Mutating a minibinder against a 4Fe-4S Mo/W bis-MGD-type domain-containing protein

The target is a 4Fe-4S Mo/W bis-MGD-type domain-containing protein from the Terrabacteria group.

Target sequence: MKERELTCICCPLGCQITAVTENKTVVSVSGNHCPRGAKYAEAEILHPVRIVTTTVPVTGGTQPRVSVKTKKEIPKEKIMDCIRQLKDVHADAPVEIGDVLLENVAGTGADIVATASVKLQV

Starting binder sequence: GGSYENVPIIPLSEDIVAVYDEENEQAIFVPKEHAEEWAKKMARGLTEEEMKKFEEEFGNPPIIIR

Modelled complex:
Amino acid sequence: MKERELTCICCPLGCQITAVTENKTVVSVSGNHCPRGAKYAEAEILHPVRIVTTTVPVTGGTQPRVSVKTKKEIPKEKIMDCIRQLKDVHADAPVEIGDVLLENVAGTGADIVATASVKLQV
Amino acid sequence: GGSYENVPIIPLSEDIVAVYDEENEQAIFVPKEHAEEWAKKMARGLTEEEMKKFEEEFGNPPIIIR
């Protein structure tokens, strides 16, 4: 069992919610002062999302690799497919911040974008 | 190949796998023959020294998932 702490945005009190999970199921929720807080916590837990950050190879650049990330959060269940696709992602210099290196990673609607620049090696 | 507890090994090609540590929210790309060694290390949590050795040996840093 895992515990996760959340701050409820549905209640003016800003309740600190503790949710207990097992096998992707919410077993219990406590700390909420209204029913909407429990429902909010379940939604956040049942649909976890993440940002994936790494580097990828650069051809012809002043550096051999450039940092990249998913432009937005992707579903946690898509992370393995994202990792599989990232193996083959590369860039050709020059690279600018925000350049899209792979569109729609793992079918998530999120692009892989550069978070640094790499100049062309002359 | 088997994995160590919560550190799945993901086939990527004939020669390369990803070792994905969900608990510590990171992953690495390694040759298959090194997968078990690094899965064991990741399961205990990589030290800064181990991360430096990984980059030196394989030419890339760990993937961060957060």

All structures and outcomes here are computed predictions, and none has been confirmed by experiment.

What does the binder mutation Pro11→Gln do? It is expected to reduce affinity. Pro11, in the binder's first strand, only grazes target Arg84, yet with glutamine the binder cannot be placed reliably. So faint a contact does not explain the loss; proline's rigidity may help shape the backbone.

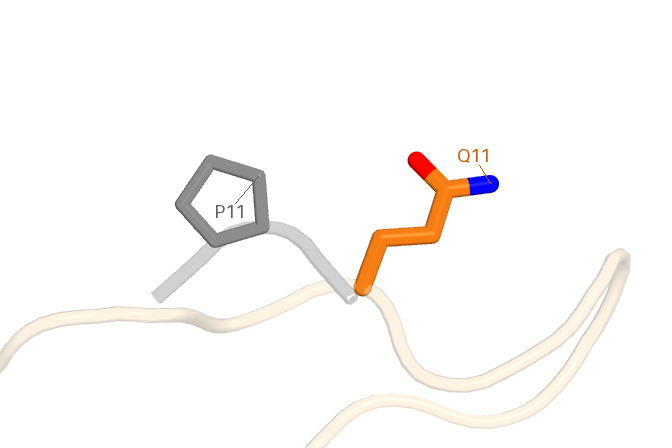
Pro11→Gln, with the old side chain gray and the new one orange; target residues, blue in close-ups, are too distant to appear here. Dashes in these pictures mark polar contacts in a single prediction; the description keeps to bonds found in a majority of the models.

How does Ala27→Trp/Ile64→His fare? Predicted affinity falls below that of the starting design. Binder Ala27, in the third strand, brushes target Ile83, while Ile64, in the fourth, forms a backbone hydrogen bond with target Thr53. The variant has no dependable binding position. Tryptophan may be too bulky here, but either mutation could be responsible.

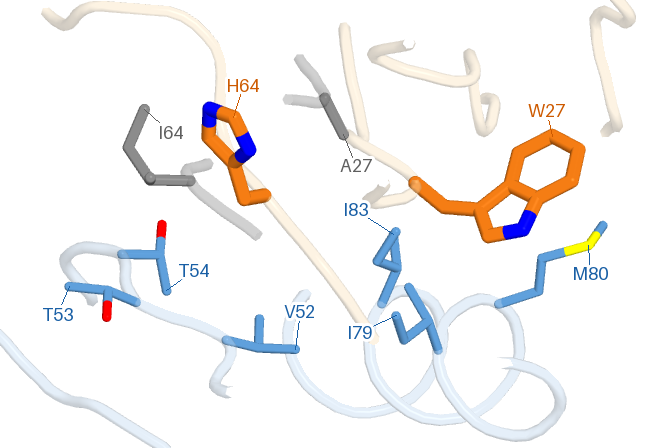
Ala27→Trp/Ile64→His laid onto the earlier design's pose, with target Val52, Thr53, Thr54, Ile79, Met80 and Ile83.

What follows from Ile64→Arg/Arg66→Met? Affinity is expected to stay about the same, so the pair is not kept. Both fourth-strand positions retain their backbone hydrogen bonds, to target Thr53 and Ile51 respectively, although binder Ile65 loses contact with target Val52. Bonds between backbones need no particular side chain, which may explain the tolerance.

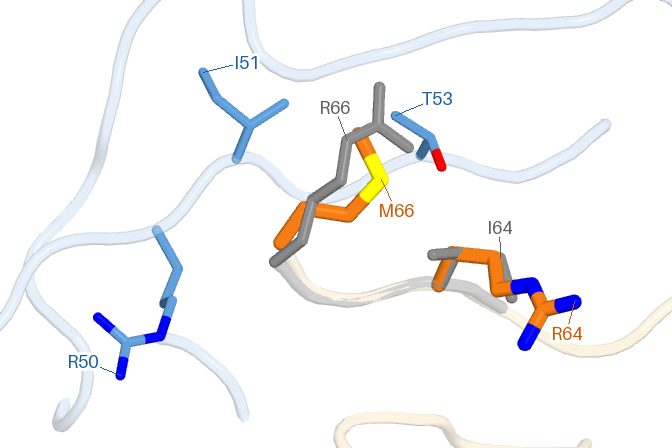
Ile64→Arg/Arg66→Met beside target Arg50, Ile51 and Thr53.

And Ile63→Met/Ile64→His? This pair is expected to reduce affinity. Binder Ile63 rests against target Thr54, next to the backbone bond from position 64, and after the change neither contact can be modelled with confidence. Branched isoleucine favors an extended strand, so removing two in a row may unsettle the pairing.

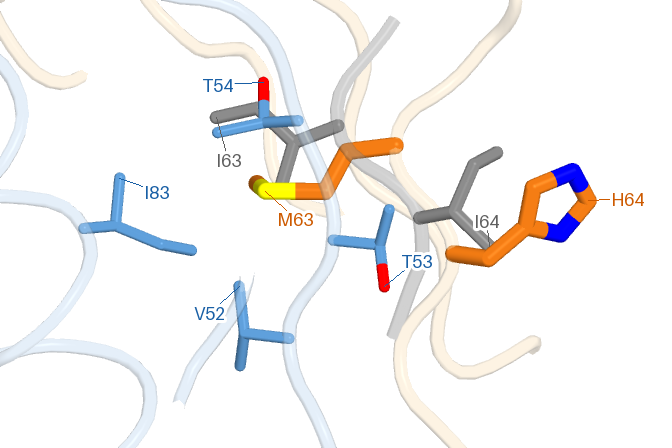
Ile63→Met/Ile64→His with target Val52, Thr53, Thr54 and Ile83.

What comes of Glu25→Trp/Arg66→Met? Reduced affinity is the prediction. Binder Glu25, in the third strand, forms a salt bridge with target Arg50 that uncharged tryptophan cannot make, and the variant's placement is uncertain. Since Met66 kept its backbone bond in an earlier round, the missing charge is the likelier cause.

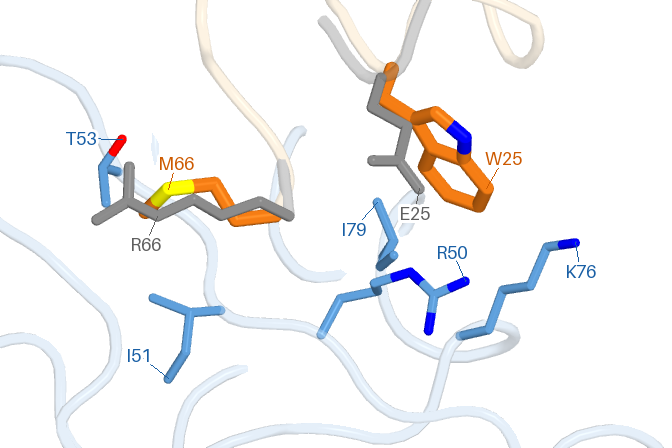
Glu25→Trp/Arg66→Met near target Arg50, Ile51, Thr53, Lys76 and Ile79.

How does Tyr20→Arg/Arg66→Lys compare with the running best? It is expected to bind more weakly. Tyr20, in the binder's second strand, lies against target Ile79, Met80 and Ile83, and no convincing complex emerges for the variant. A charge on that hydrophobic patch probably costs more than the conservative swap at position 66, though the two are not separated.

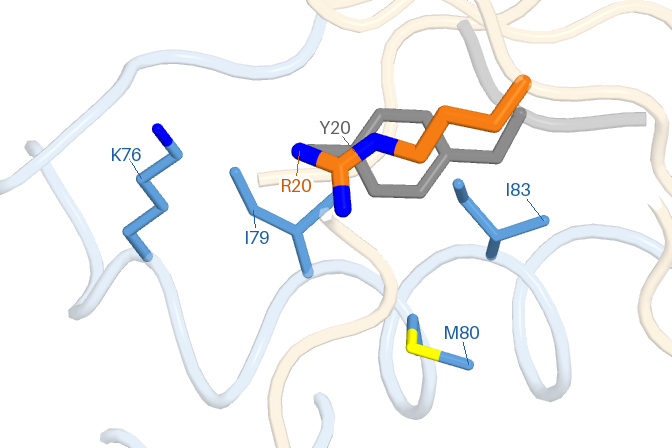
Tyr20→Arg laid onto the earlier design's pose, with target Lys76, Ile79, Met80 and Ile83.

What does Ile63→His do alone? It is expected to reduce affinity. The binder's contact with target Thr54 gives way to an uncertain arrangement of the two chains. With only one mutation involved, the loss belongs to position 63, where a polar ring seems to fit less well than a branched hydrocarbon.

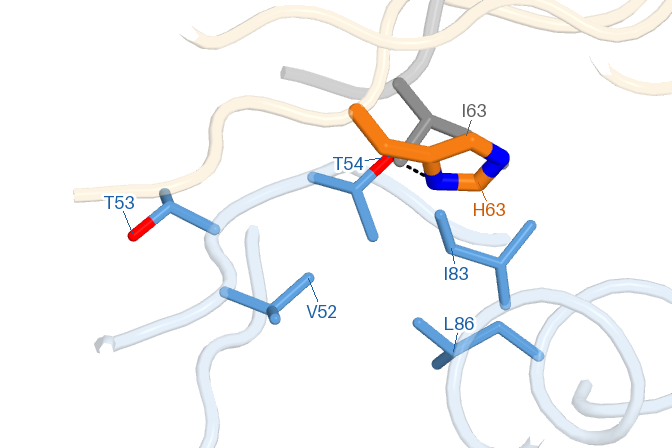
Ile63→His among target Val52, Thr53, Thr54, Ile83 and Leu86.

Where does Pro11→Trp/Ala18→Ser lead? Predicted affinity drops, and the starting design remains the running best. Binder Pro11 and second-strand Ala18 make only glancing contact with target Arg84 and Ile83 respectively, and the variant is not reliably placed. The contacts explain little, although both rounds that remove this proline fare worse.

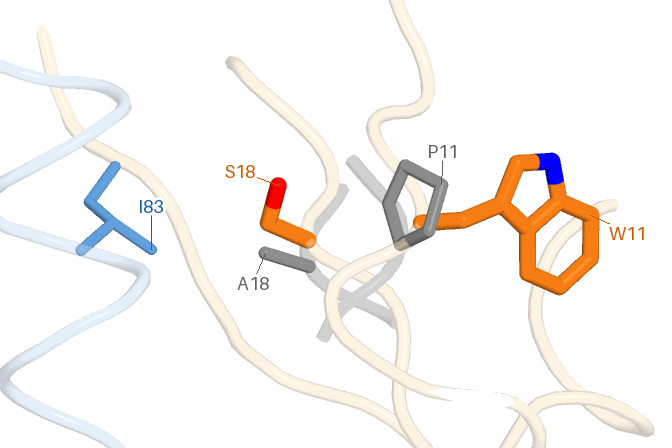
Pro11→Trp/Ala18→Ser laid onto the earlier design's pose, beside target Ile83.

What about Pro8→Arg/Phe29→Tyr? The pair is expected to enhance affinity greatly and becomes the running best. In the binder's first strand, Pro8 has no consistent partner, whereas Arg8 lies against target Met80. In the third, Phe29 touches target Ile83, Leu86 and Lys87; Tyr29 still packs against Ile83 and Lys87 and adds hydrogen bonds to their backbone, as its hydroxyl allows. Binder Ala27 and Ile63 also settle against target Ile83. A closer fit to this helix plausibly explains the gain, but neither mutation can take sole credit.

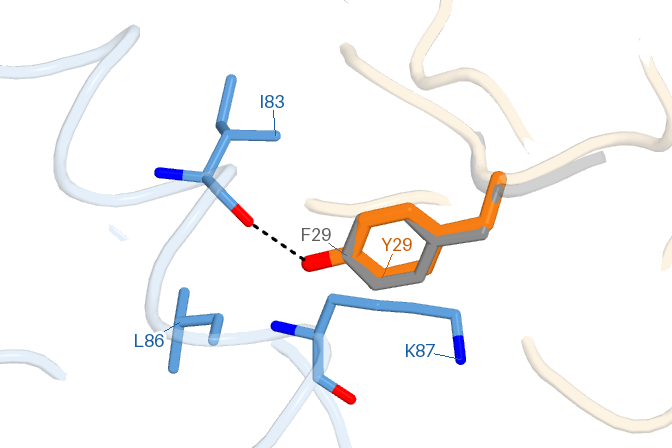
Phe29→Tyr with target Ile83, Leu86 and Lys87.

How does this design respond to Tyr20→Phe? A large reduction in affinity is expected. Phenylalanine keeps the ring that meets target Ile79, Met80 and Ile83, yet the binder loses its well-defined position. The hydroxyl evidently matters to the prediction, for a reason these packing contacts do not reveal.

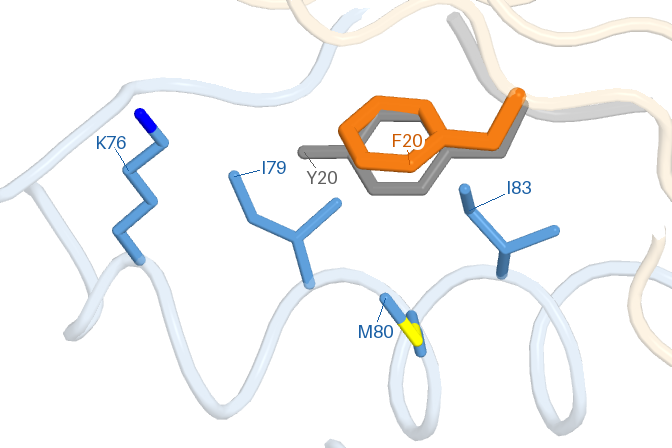
Tyr20→Phe with target Lys76, Ile79, Met80 and Ile83.

What is the effect of Glu25→His/Tyr29→Asn? Predicted affinity falls sharply. Histidine lacks the negative charge that pairs with target Arg50, and asparagine lacks the ring and reach that tyrosine brings to target Ile83 and Lys87. No trustworthy complex is modelled, and either loss, or both, could be the reason.

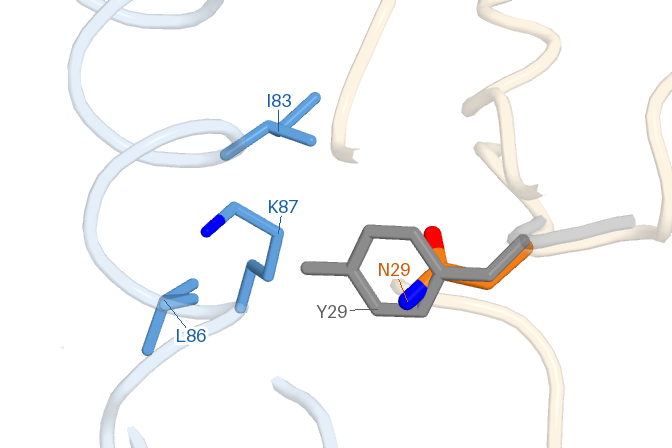
Tyr29→Asn beside target Ile83, Leu86 and Lys87.

How does Arg8→Trp fare? It is expected to leave affinity essentially unchanged, so the binder keeps Arg8. Both side chains lean on target Met80, which suggests that this contact depends on nonpolar surface more than on charge.

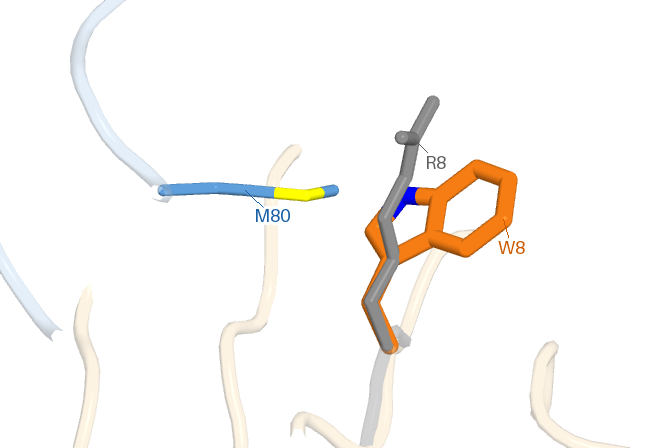
Arg8→Trp next to target Met80.

What happens with Asn60→Gln? Enhanced affinity is predicted, and the mutation joins the running best. Asn60, in a binder loop, rests against target Arg65. Glutamine keeps that contact and adds a hydrogen bond, probably because its extra methylene brings the amide within reach. The gain comes even though binder Ile63 loses touch with target Ile83.

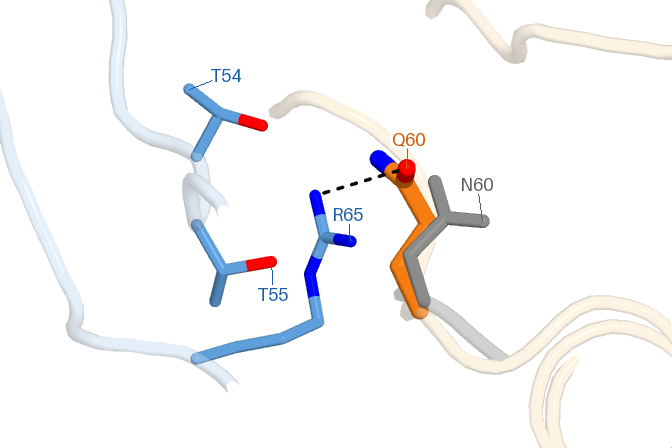
Asn60→Gln with target Thr54, Thr55 and Arg65.

And Ile10→Arg/Ile63→Leu? Together they are expected to reduce affinity severely. Binder Ile10, in the first strand, covers target Met80 and Arg84, while Ile63 meets target Thr54; the variant's contacts cannot be assigned reliably. The new arginine may be repelled by Arg84, and leucine's different branching may suit the strand less well. Their shares of the loss are unknown.

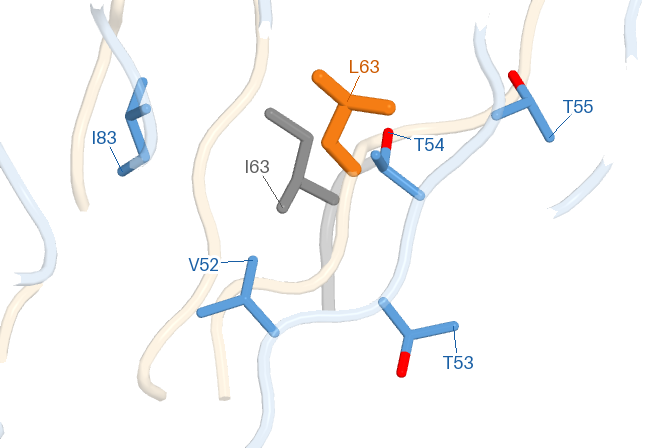
Ile63→Leu laid onto the earlier design's pose, with target Val52, Thr53, Thr54, Thr55 and Ile83.

What does Ile16→Met/Arg66→Gln do? It is expected to enhance affinity, and both mutations are carried forward. Binder position 16, in the second strand, only skims target Lys87 before and after, and position 66 keeps its backbone bond to target Ile51. The contacts therefore do not explain the gain, and it cannot be assigned to either mutation.

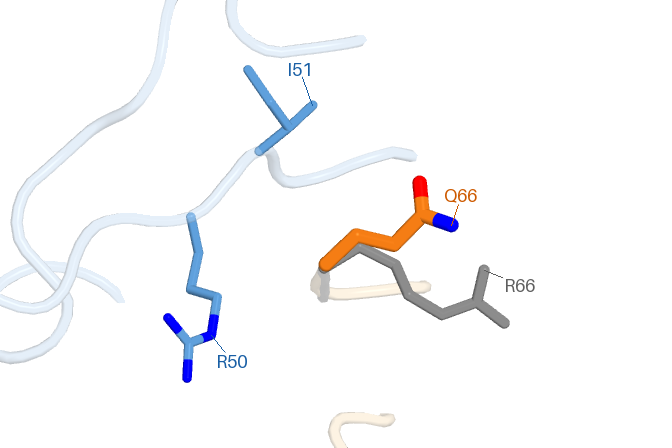
Arg66→Gln beside target Arg50 and Ile51.

What comes of Gly2→Pro? Predicted affinity holds about level, and the mutation is not kept. Neither residue at this binder loop position makes lasting contact with the target.

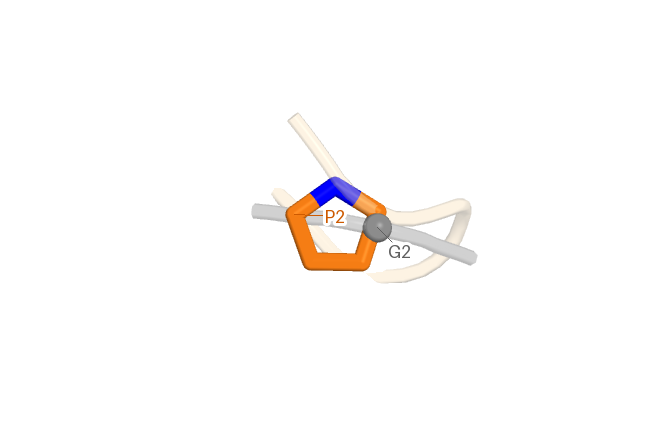
Gly2→Pro, with no target residue near enough to be drawn.

The best design overall carries Pro8→Arg/Ile16→Met/Phe29→Tyr/Asn60→Gln/Arg66→Gln. Its interface is modelled with confidence, and its expected affinity is far above that of the starting design.

Final binder sequence: GGSYENVRIIPLSEDMVAVYDEENEQAIYVPKEHAEEWAKKMARGLTEEEMKKFEEEFGQPPIIIQ

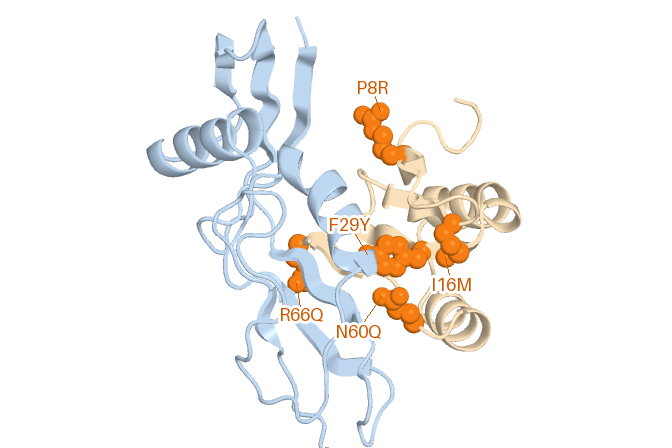
The whole final complex, with the target pale blue, the binder pale orange and the side chains that differ from the start as orange spheres.

The predictions favor a binder that covers the target helix from Ile79 to Lys87 with hydrophobic side chains, here Ile10, Leu12 and a small Ala27, together with tyrosines at 20 and 29, the latter hydrogen bonding to the target backbone. They also favor a strand paired with target Ile51 and Thr53 through the backbone of binder positions 66 and 64, where some side-chain variation is tolerated, with Pro61, Ile63 and Ile65 packing alongside. An acidic residue at binder position 25 appears to suit target Arg50, glutamine at 60 suits target Arg65, and arginine or tryptophan serves about equally at 8.

The clearest things to avoid in the binder, by these predictions, are removing the Tyr20 hydroxyl and placing histidine at 63. Replacing Pro11 is also disfavored. Paired mutations warn, less certainly, against a positive charge at 10 or 20, a bulky residue at 27, histidine at 64, and losing the acid at 25 or the ring at 29.